Biochemist: A tryptophan sits in a loop at the binding site of our target, a 2Fe-2S iron-sulfur cluster binding domain-containing protein from Oxalobacteraceae.

The target sequence is MTKNNVKYQLMLVPGGICCELQPDKTVLENAQEQGISLPSSCRNGTCRACLCQSLHGQYRFTIEWPGLSLEEKQDGWILPCVTVASSDLSLLQPLAKRLHVVSEPG

The starting design, a 93-residue minibinder, is NPPSKKEREEAFELMKEIVDLILKYSRKKIENIIKNEAHKYKSKEDLKRKLREKLERKLLRIRYYYYGAYIKDEEEVKKMIRKKLRKFFKSLN

In silico complex, binder last:
């Protein structure tokens, strides 16, 4: 049983965008829920549109066969759409943007 | 259509920042490898050379995946990367 208060921090470099990572959601889901746009397409780990380099931190994949070669996994390439954080993460993603979203109250 | 001159210059400057960041995040790992694995190689310098070559390939791959459409002159990027790698490995203990 996971502790409900465990949250990690995501740092997207070089742009300096930060958000919280809840460990029960993928990196992509966390970012999107907090108004951060990341490259994505299929969102199931097959198309590699979300491919990015992890610079620091621990994570796991939600699927057994992500679309990454062994060499890419060893070099720190991940697919945020099927990646869950196990620590604070720093990811290289120069294409990340914080979106200006008009929220409706209720 | 190729990106504008301004867009290519911006991408090259960002690539410089990315190289600096990757080397910053790699420093402790590289130092640990040299400390703990040098005995497995012909010399400490042989290990450093192999690590430098591996890092160069990684950095060129990052250019390819993130900036392939923006930075077409790979030789200019190689020169920048090699200069930064030379300084990085000189700065190791």
């Amino acid at each position: 049983m996971t502790k409900n208060n465990v949250k990690y921090q995501l740092m997207l470099v070089p742009g300096g965008i930060c958000c919280e990572l809840q460990p029960d959601k993928t990196v992509l889901e966390n970012a999107q829920e907090q108004g951060i746009s990341l490259p994505s397409s299929c969102r199931n780990g097959t198309c590699r549109a979300c491919l990015c380099q992890s610079l620091h931190g621990q994570y796991r994949f939600t699927i057994e066969w992500p679309g990454l070669s062994l060499e890419e996994k060893q070099d720190g390439w991940i697919l945020p759409c099927v990646t869950v954080a196990s620590s604070d993460l720093s990811l290289l993603q120069p294409l990340a943007k914080r979106l200006h979203v008009v929220s409706e109250p209720g | 259509n190729p990106p504008s001159k301004k867009e290519r210059e911006e991408a090259f400057e960002l690539m410089k920042e990315i190289v600096d960041l990757i080397l910053k995040y790699s420093r402790k790992k590289i130092e640990n490898i040299i400390k703990n694995e040098a005995h497995k190689y012909k010399s400490k310098e042989d290990l450093k050379r192999k690590l430098r070559e591996k890092l160069e390939r990684k950095l060129l791959r990052i250019r390819y995946y993130y900036y392939g459409a923006y930075i077409k002159d790979e030789e200019e990027v190689k020169k920048m990367i090699r200069k930064k790698l030379r300084k990085f490995f000189k700065s190791l203990n």

Structural biologist: Every structure and binding outcome here is computed, not measured. That tryptophan is the target's W77, and the site also includes strand residues V13 and L92, loop prolines P14 and P94, and acidic helix residues E71, E72 and D75.

Biochemist: What does Y66I, in the binder's second helix, do?

Structural biologist: Computed binding goes down. Y66 nestles among the target's C52, W77, L92, Q93 and P94, and hydrogen bonds to the backbone of Q53 and L92. Isoleucine offers neither ring nor hydroxyl, which may be why the mutant has no reliable placement.

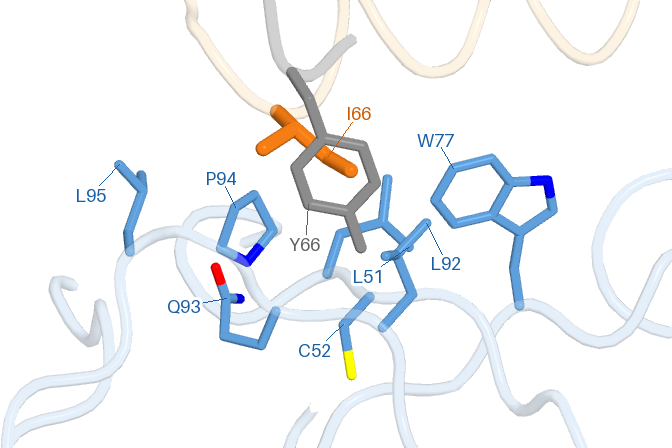
Y66I near target W77, L92 and P94, with the old side chain gray, the new one orange and target residues blue. These views use one predicted model apiece and draw its polar contacts as dashes; the text counts only contacts that most of the models share.

Biochemist: And L21D, in the first helix?

Structural biologist: It comes out behind in the prediction. L21 rests against the target's V13 and P14, while with aspartate the docking becomes uncertain. A charge probably suits that nonpolar patch poorly.

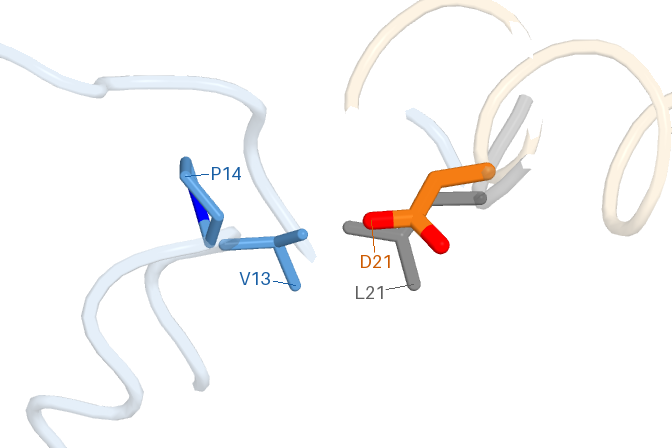
L21D beside target V13 and P14.

Biochemist: What about E17Q, one turn earlier?

Structural biologist: Computed binding is about the same. Both side chains only graze the target's P14. A salt bridge from binder R61 to target E71 disappears at no evident cost, and E17 stays.

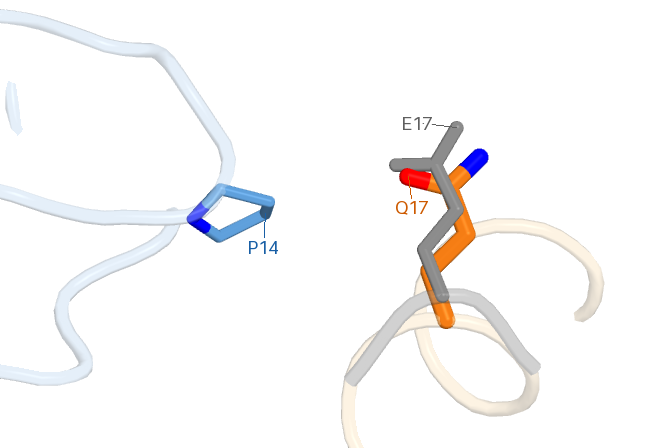
E17Q beside target P14.

Biochemist: How does I18Y+L21W+I62F fare, across both helices?

Structural biologist: It falls far behind in the prediction. Originally, binder I18 touches target L92 and P94, binder L21 covers target V13 and P14, and binder I62 meets target W77 and L92. The mutant cannot be placed with confidence. Three bulky rings may overcrowd the interface, but I can't single one out.

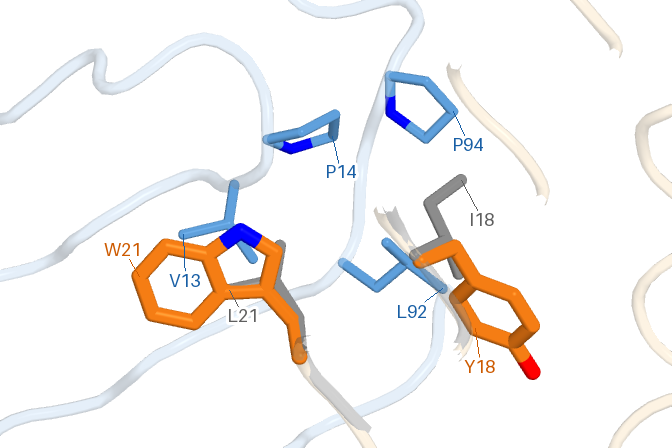
L21W and I18Y laid onto the earlier design's pose, with target V13, P14, L92 and P94.

Biochemist: What happens with Y66A?

Structural biologist: Computed binding goes down sharply, and no dependable pose emerges. A methyl group presumably leaves empty most of the space that tyrosine fills between the target's W77, L92 and P94.

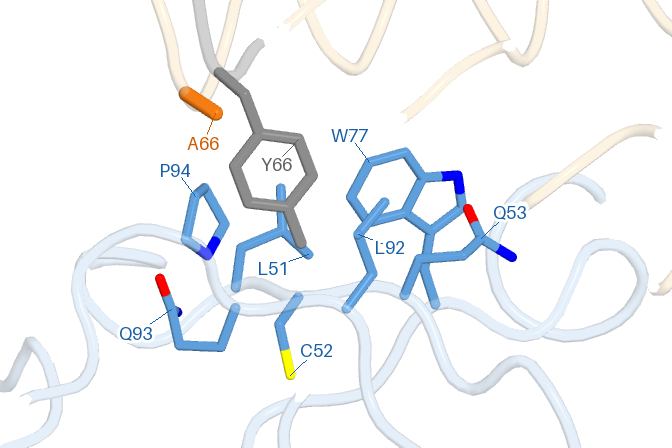
Y66A among target C52, W77, L92 and P94.

Biochemist: And E17D?

Structural biologist: The prediction puts it roughly level with the start, so it isn't kept. The shorter aspartate gives up a glancing contact with target P14, which apparently contributes little.

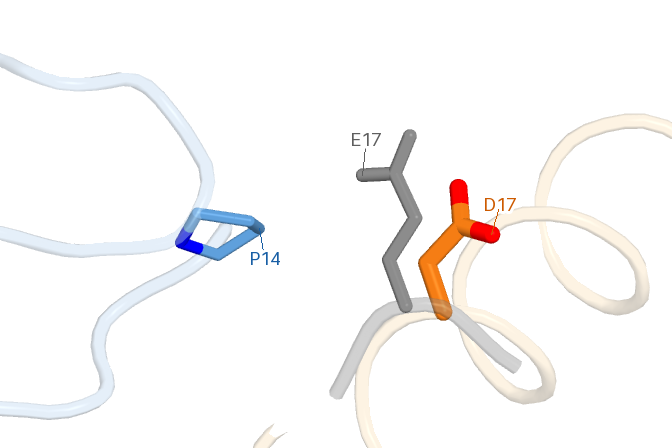
E17D near target P14.

Biochemist: What does Y66T give?

Structural biologist: Computed binding goes down, and the binder's placement is again uncertain. Threonine has a hydroxyl, but is probably too short to reach the target backbone at Q53 and L92 or to replace the ring's packing.

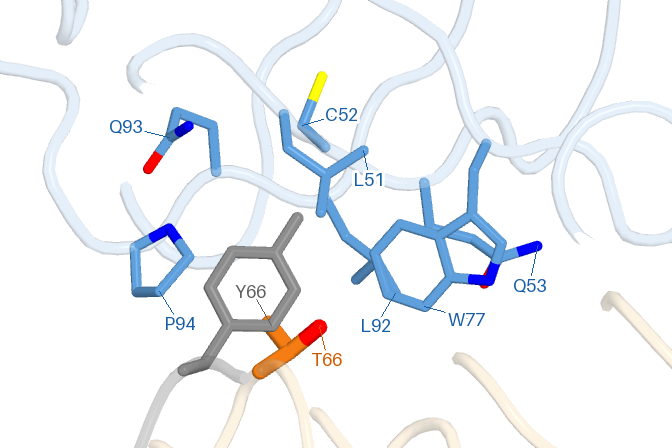
Y66T with target Q53, W77, L92 and P94.

Biochemist: How about L21F?

Structural biologist: Computed binding hardly moves. Phenylalanine keeps the contact with target V13 and trades P14 for L55, while binder R61 picks up target W77. Set beside aspartate, this suggests the position cares more about nonpolar character than exact shape. L21 stays.

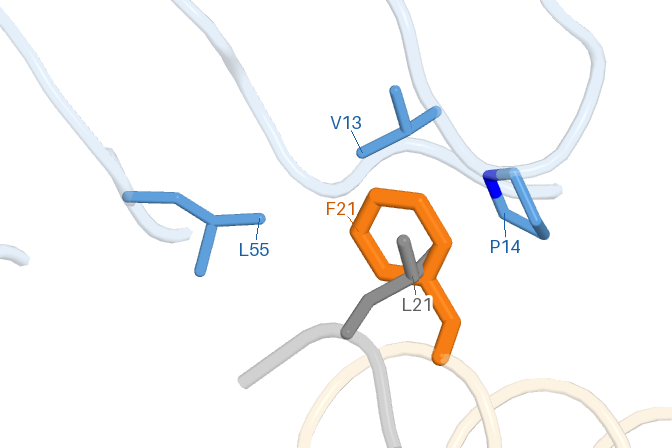
L21F with target V13, P14 and L55.

Biochemist: What about K58V, in the second helix?

Structural biologist: That mutant comes out ahead in the prediction and becomes the best design so far. Lysine only brushes the target's Q53 and D75, whereas valine sits against D75. Binder K54 now touches D75 too, and binder R57 gains packing and a salt bridge with target E71. A compact side chain may let its neighbours approach the acidic helix.

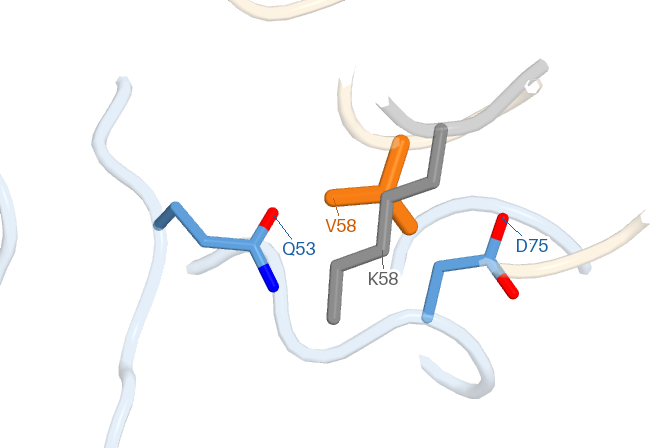
K58V beside target Q53 and D75.

Biochemist: From there, what does V58Y do?

Structural biologist: Computed binding goes down, so valine stays. Tyrosine leaves target D75 to touch and hydrogen bond with Q53, and the new contacts of binder K54 and R57 vanish. One added hydrogen bond seems a poor trade for what the neighbours lose.

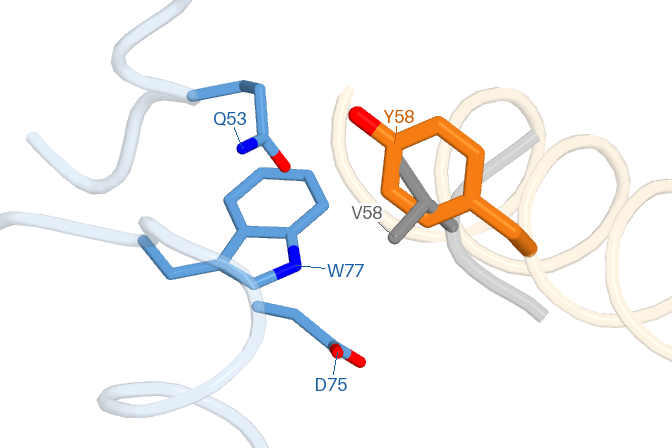
V58Y with target Q53, D75 and W77.

Biochemist: And I18H, in the first helix?

Structural biologist: It lands far behind the best design so far in the prediction. I18 leans on target L92, and with histidine there is no trustworthy pose. A polar ring likely matches that greasy surface badly.

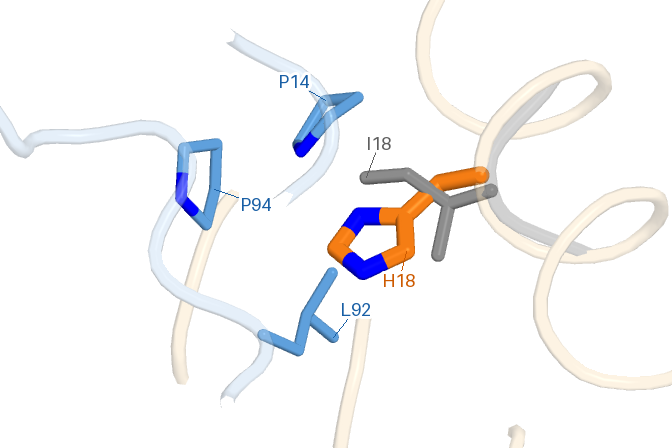
I18H laid onto the earlier design's pose, with target P14, L92 and P94.

Biochemist: What about K29V, further along that helix?

Structural biologist: Computed binding drops, and the docking turns uncertain. K29 makes no consistent contact with the target, so the contacts don't explain this result.

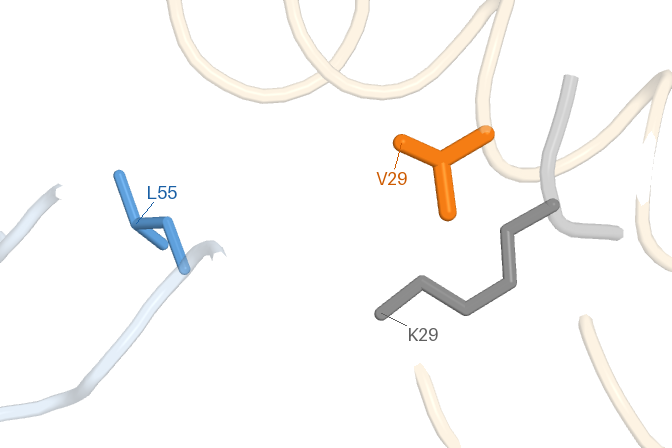
K29V near target L55.

Biochemist: How does I18M fare?

Structural biologist: Computed binding goes up, and the replacement is carried forward. Methionine reaches both L92 and P94 on the target, where isoleucine in this background reaches only L92. Binder L14, E17 and I22 gain contacts with target P94, P14 and L92, respectively. Meanwhile binder I62 loses target W77 and L92, and binder Y65 loses a hydrogen bond to target R48. A flexible nonpolar chain plausibly helps the first helix settle.

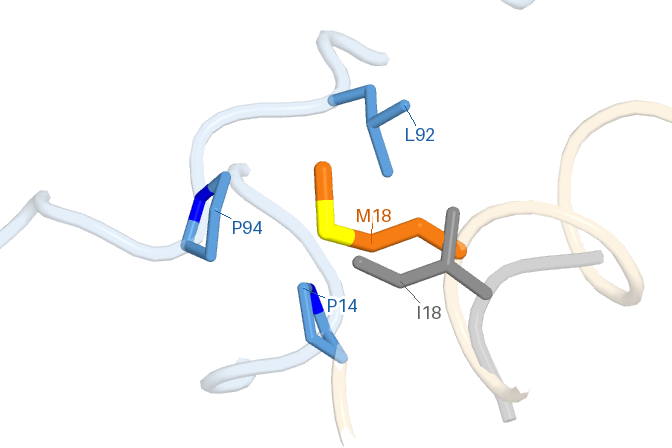
I18M with target P14, L92 and P94.

Biochemist: And Y67L, in the loop after the second helix?

Structural biologist: It comes out ahead in the prediction and is kept. Neither residue steadily touches the target. The hydrogen bond from binder Y65 to target R48 returns, so the effect may be indirect.

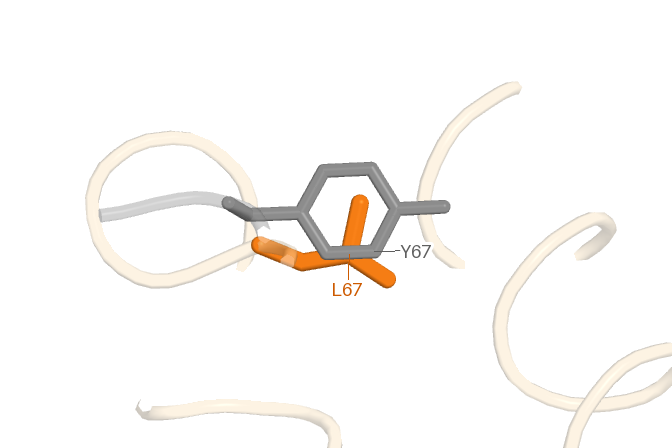
Y67L, with no target residue close enough to be drawn.

Biochemist: What does I22V+K54Q+Y64Q do?

Structural biologist: Computed binding rises, and all three join the best design so far. In the first helix, V22 keeps isoleucine's contact with target L55 but not L92. In the second, Q54 hydrogen bonds to target D75, which lysine simply lay against, and position 64 has no steady partner before or after. Binder I62 regains target L92, and binder Y65 loses its bond to target R48. No replacement can take the credit alone.

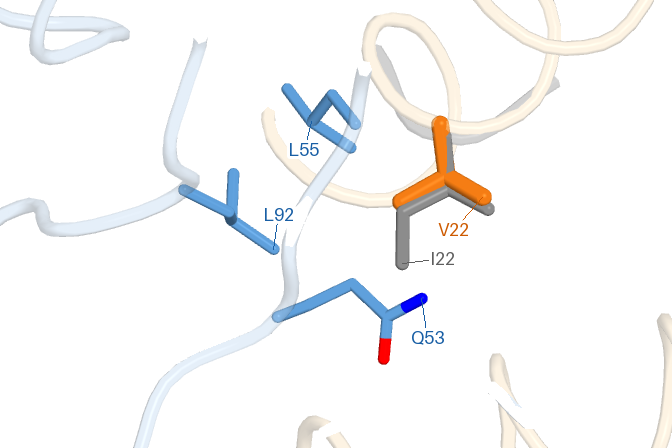
I22V with target Q53, L55 and L92.

Biochemist: What about L14I+L21M+R61Q?

Structural biologist: That mutant comes out far behind in the prediction. In the first helix, I14 only skims target P94, where leucine made firm contact, and M21 keeps target V13 and P14. In the second, Q61 still touches target W77 and adds a hydrogen bond to it, but arginine's salt bridges to target E71 and D75 are gone, as is binder Q54's bond to D75. Binder Y25 and I62 gain target V13 and W77, respectively. The lost charge pairing is a likely cause, though it isn't isolated.

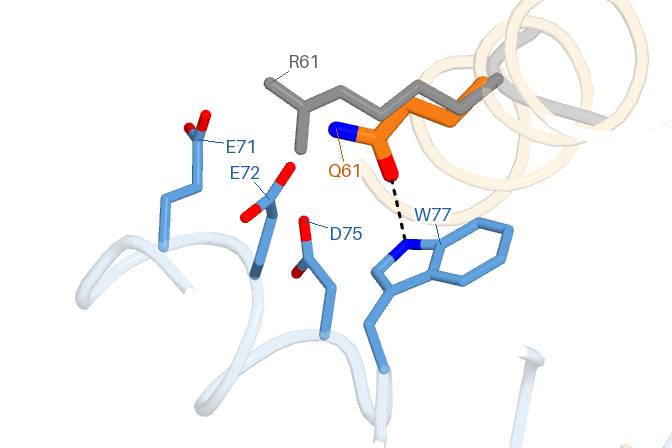
R61Q with target E71, E72, D75 and W77.

Biochemist: And E17L+Y66F+K72P?

Structural biologist: Computed binding goes down. L17 lies on target P14, as E17 does by now, and binder loop position 72 has no stable contact either way. F66 holds none of tyrosine's contacts. Binder R61 swaps its bridges with target E71 and D75 for one with E72, coming close to the target's like-charged R48, and binder Y65 loses target L51. I suspect the missing hydroxyl, but the other replacements could contribute.

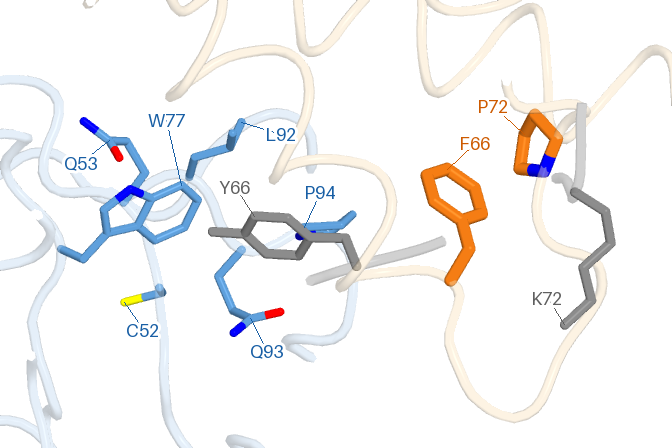
Y66F and K72P with target Q53, W77, L92 and P94.

Biochemist: What happens with R57K, in the second helix?

Structural biologist: It comes out behind in the prediction, so arginine stays. Both residues lie against target E71 and form salt bridges with E71 and D75, which leaves the difference unexplained by contacts.

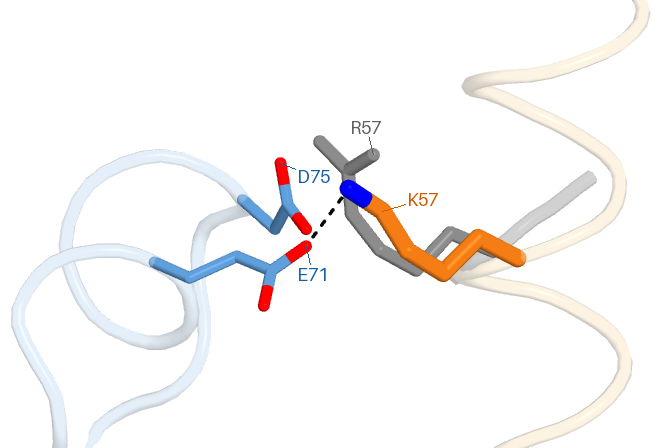
R57K beside target E71 and D75.

Biochemist: And Y25R, in the first helix?

Structural biologist: Computed binding goes down steeply. Y25 spreads over the target's L55, H56 and S90. Arginine keeps L55 and hydrogen bonds to S90, but loses H56. This surface seems to prefer a broad ring to a flexible, charged chain.

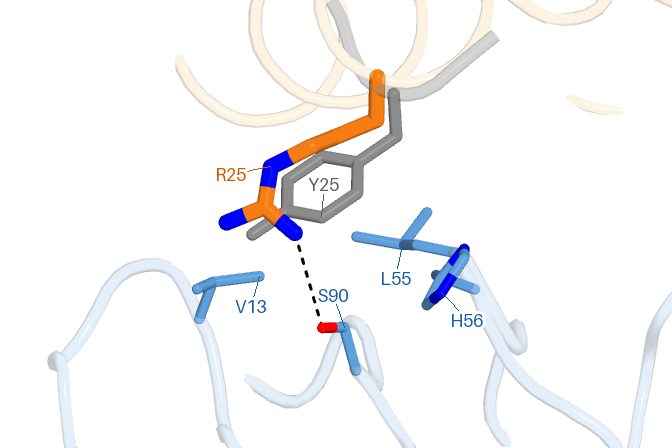
Y25R with target V13, L55, H56 and S90.

Biochemist: Which design is best overall?

Structural biologist: The one carrying I18M+I22V+K54Q+K58V+Y64Q+Y67L. It comes out far ahead of the start in the prediction, with a confidently modelled interface.

Its sequence is NPPSKKEREEAFELMKEMVDLVLKYSRKKIENIIKNEAHKYKSKEDLKRKLREQLERVLLRIRQYYLGAYIKDEEEVKKMIRKKLRKFFKSLN

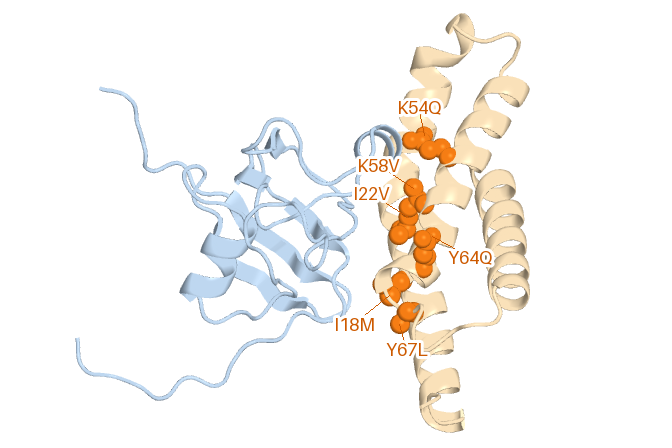
The whole final complex, with the target pale blue, the binder pale orange and side chains that differ from the start as orange spheres.

Biochemist: So what does this target want from a binder?

Structural biologist: The predictions favor tyrosine at binder position 66, with its ring against target W77, L92 and P94 and hydrogen bonds to the target backbone. Beside it, binder Y65 covers target L51 and W77 and hydrogen bonds to E72.

Along the binder's first helix they favor nonpolar packing: methionine at 18 over target L92 and P94, leucine or phenylalanine at 21 on target V13, and tyrosine at 25 across target L55, H56 and S90. Facing the target's acidic E71 and D75, they favor arginine at 57 and probably 61, with a compact valine at 58. Position 17 tolerates conservative replacements.

They argue against smaller side chains at 66, aspartate at 21, histidine at 18, arginine at 25, tyrosine at 58, and rings at 18, 21 and 62 together. Positions without steady contacts deserve care too, since computed binding favors lysine over valine at 29 and leucine over tyrosine at 67.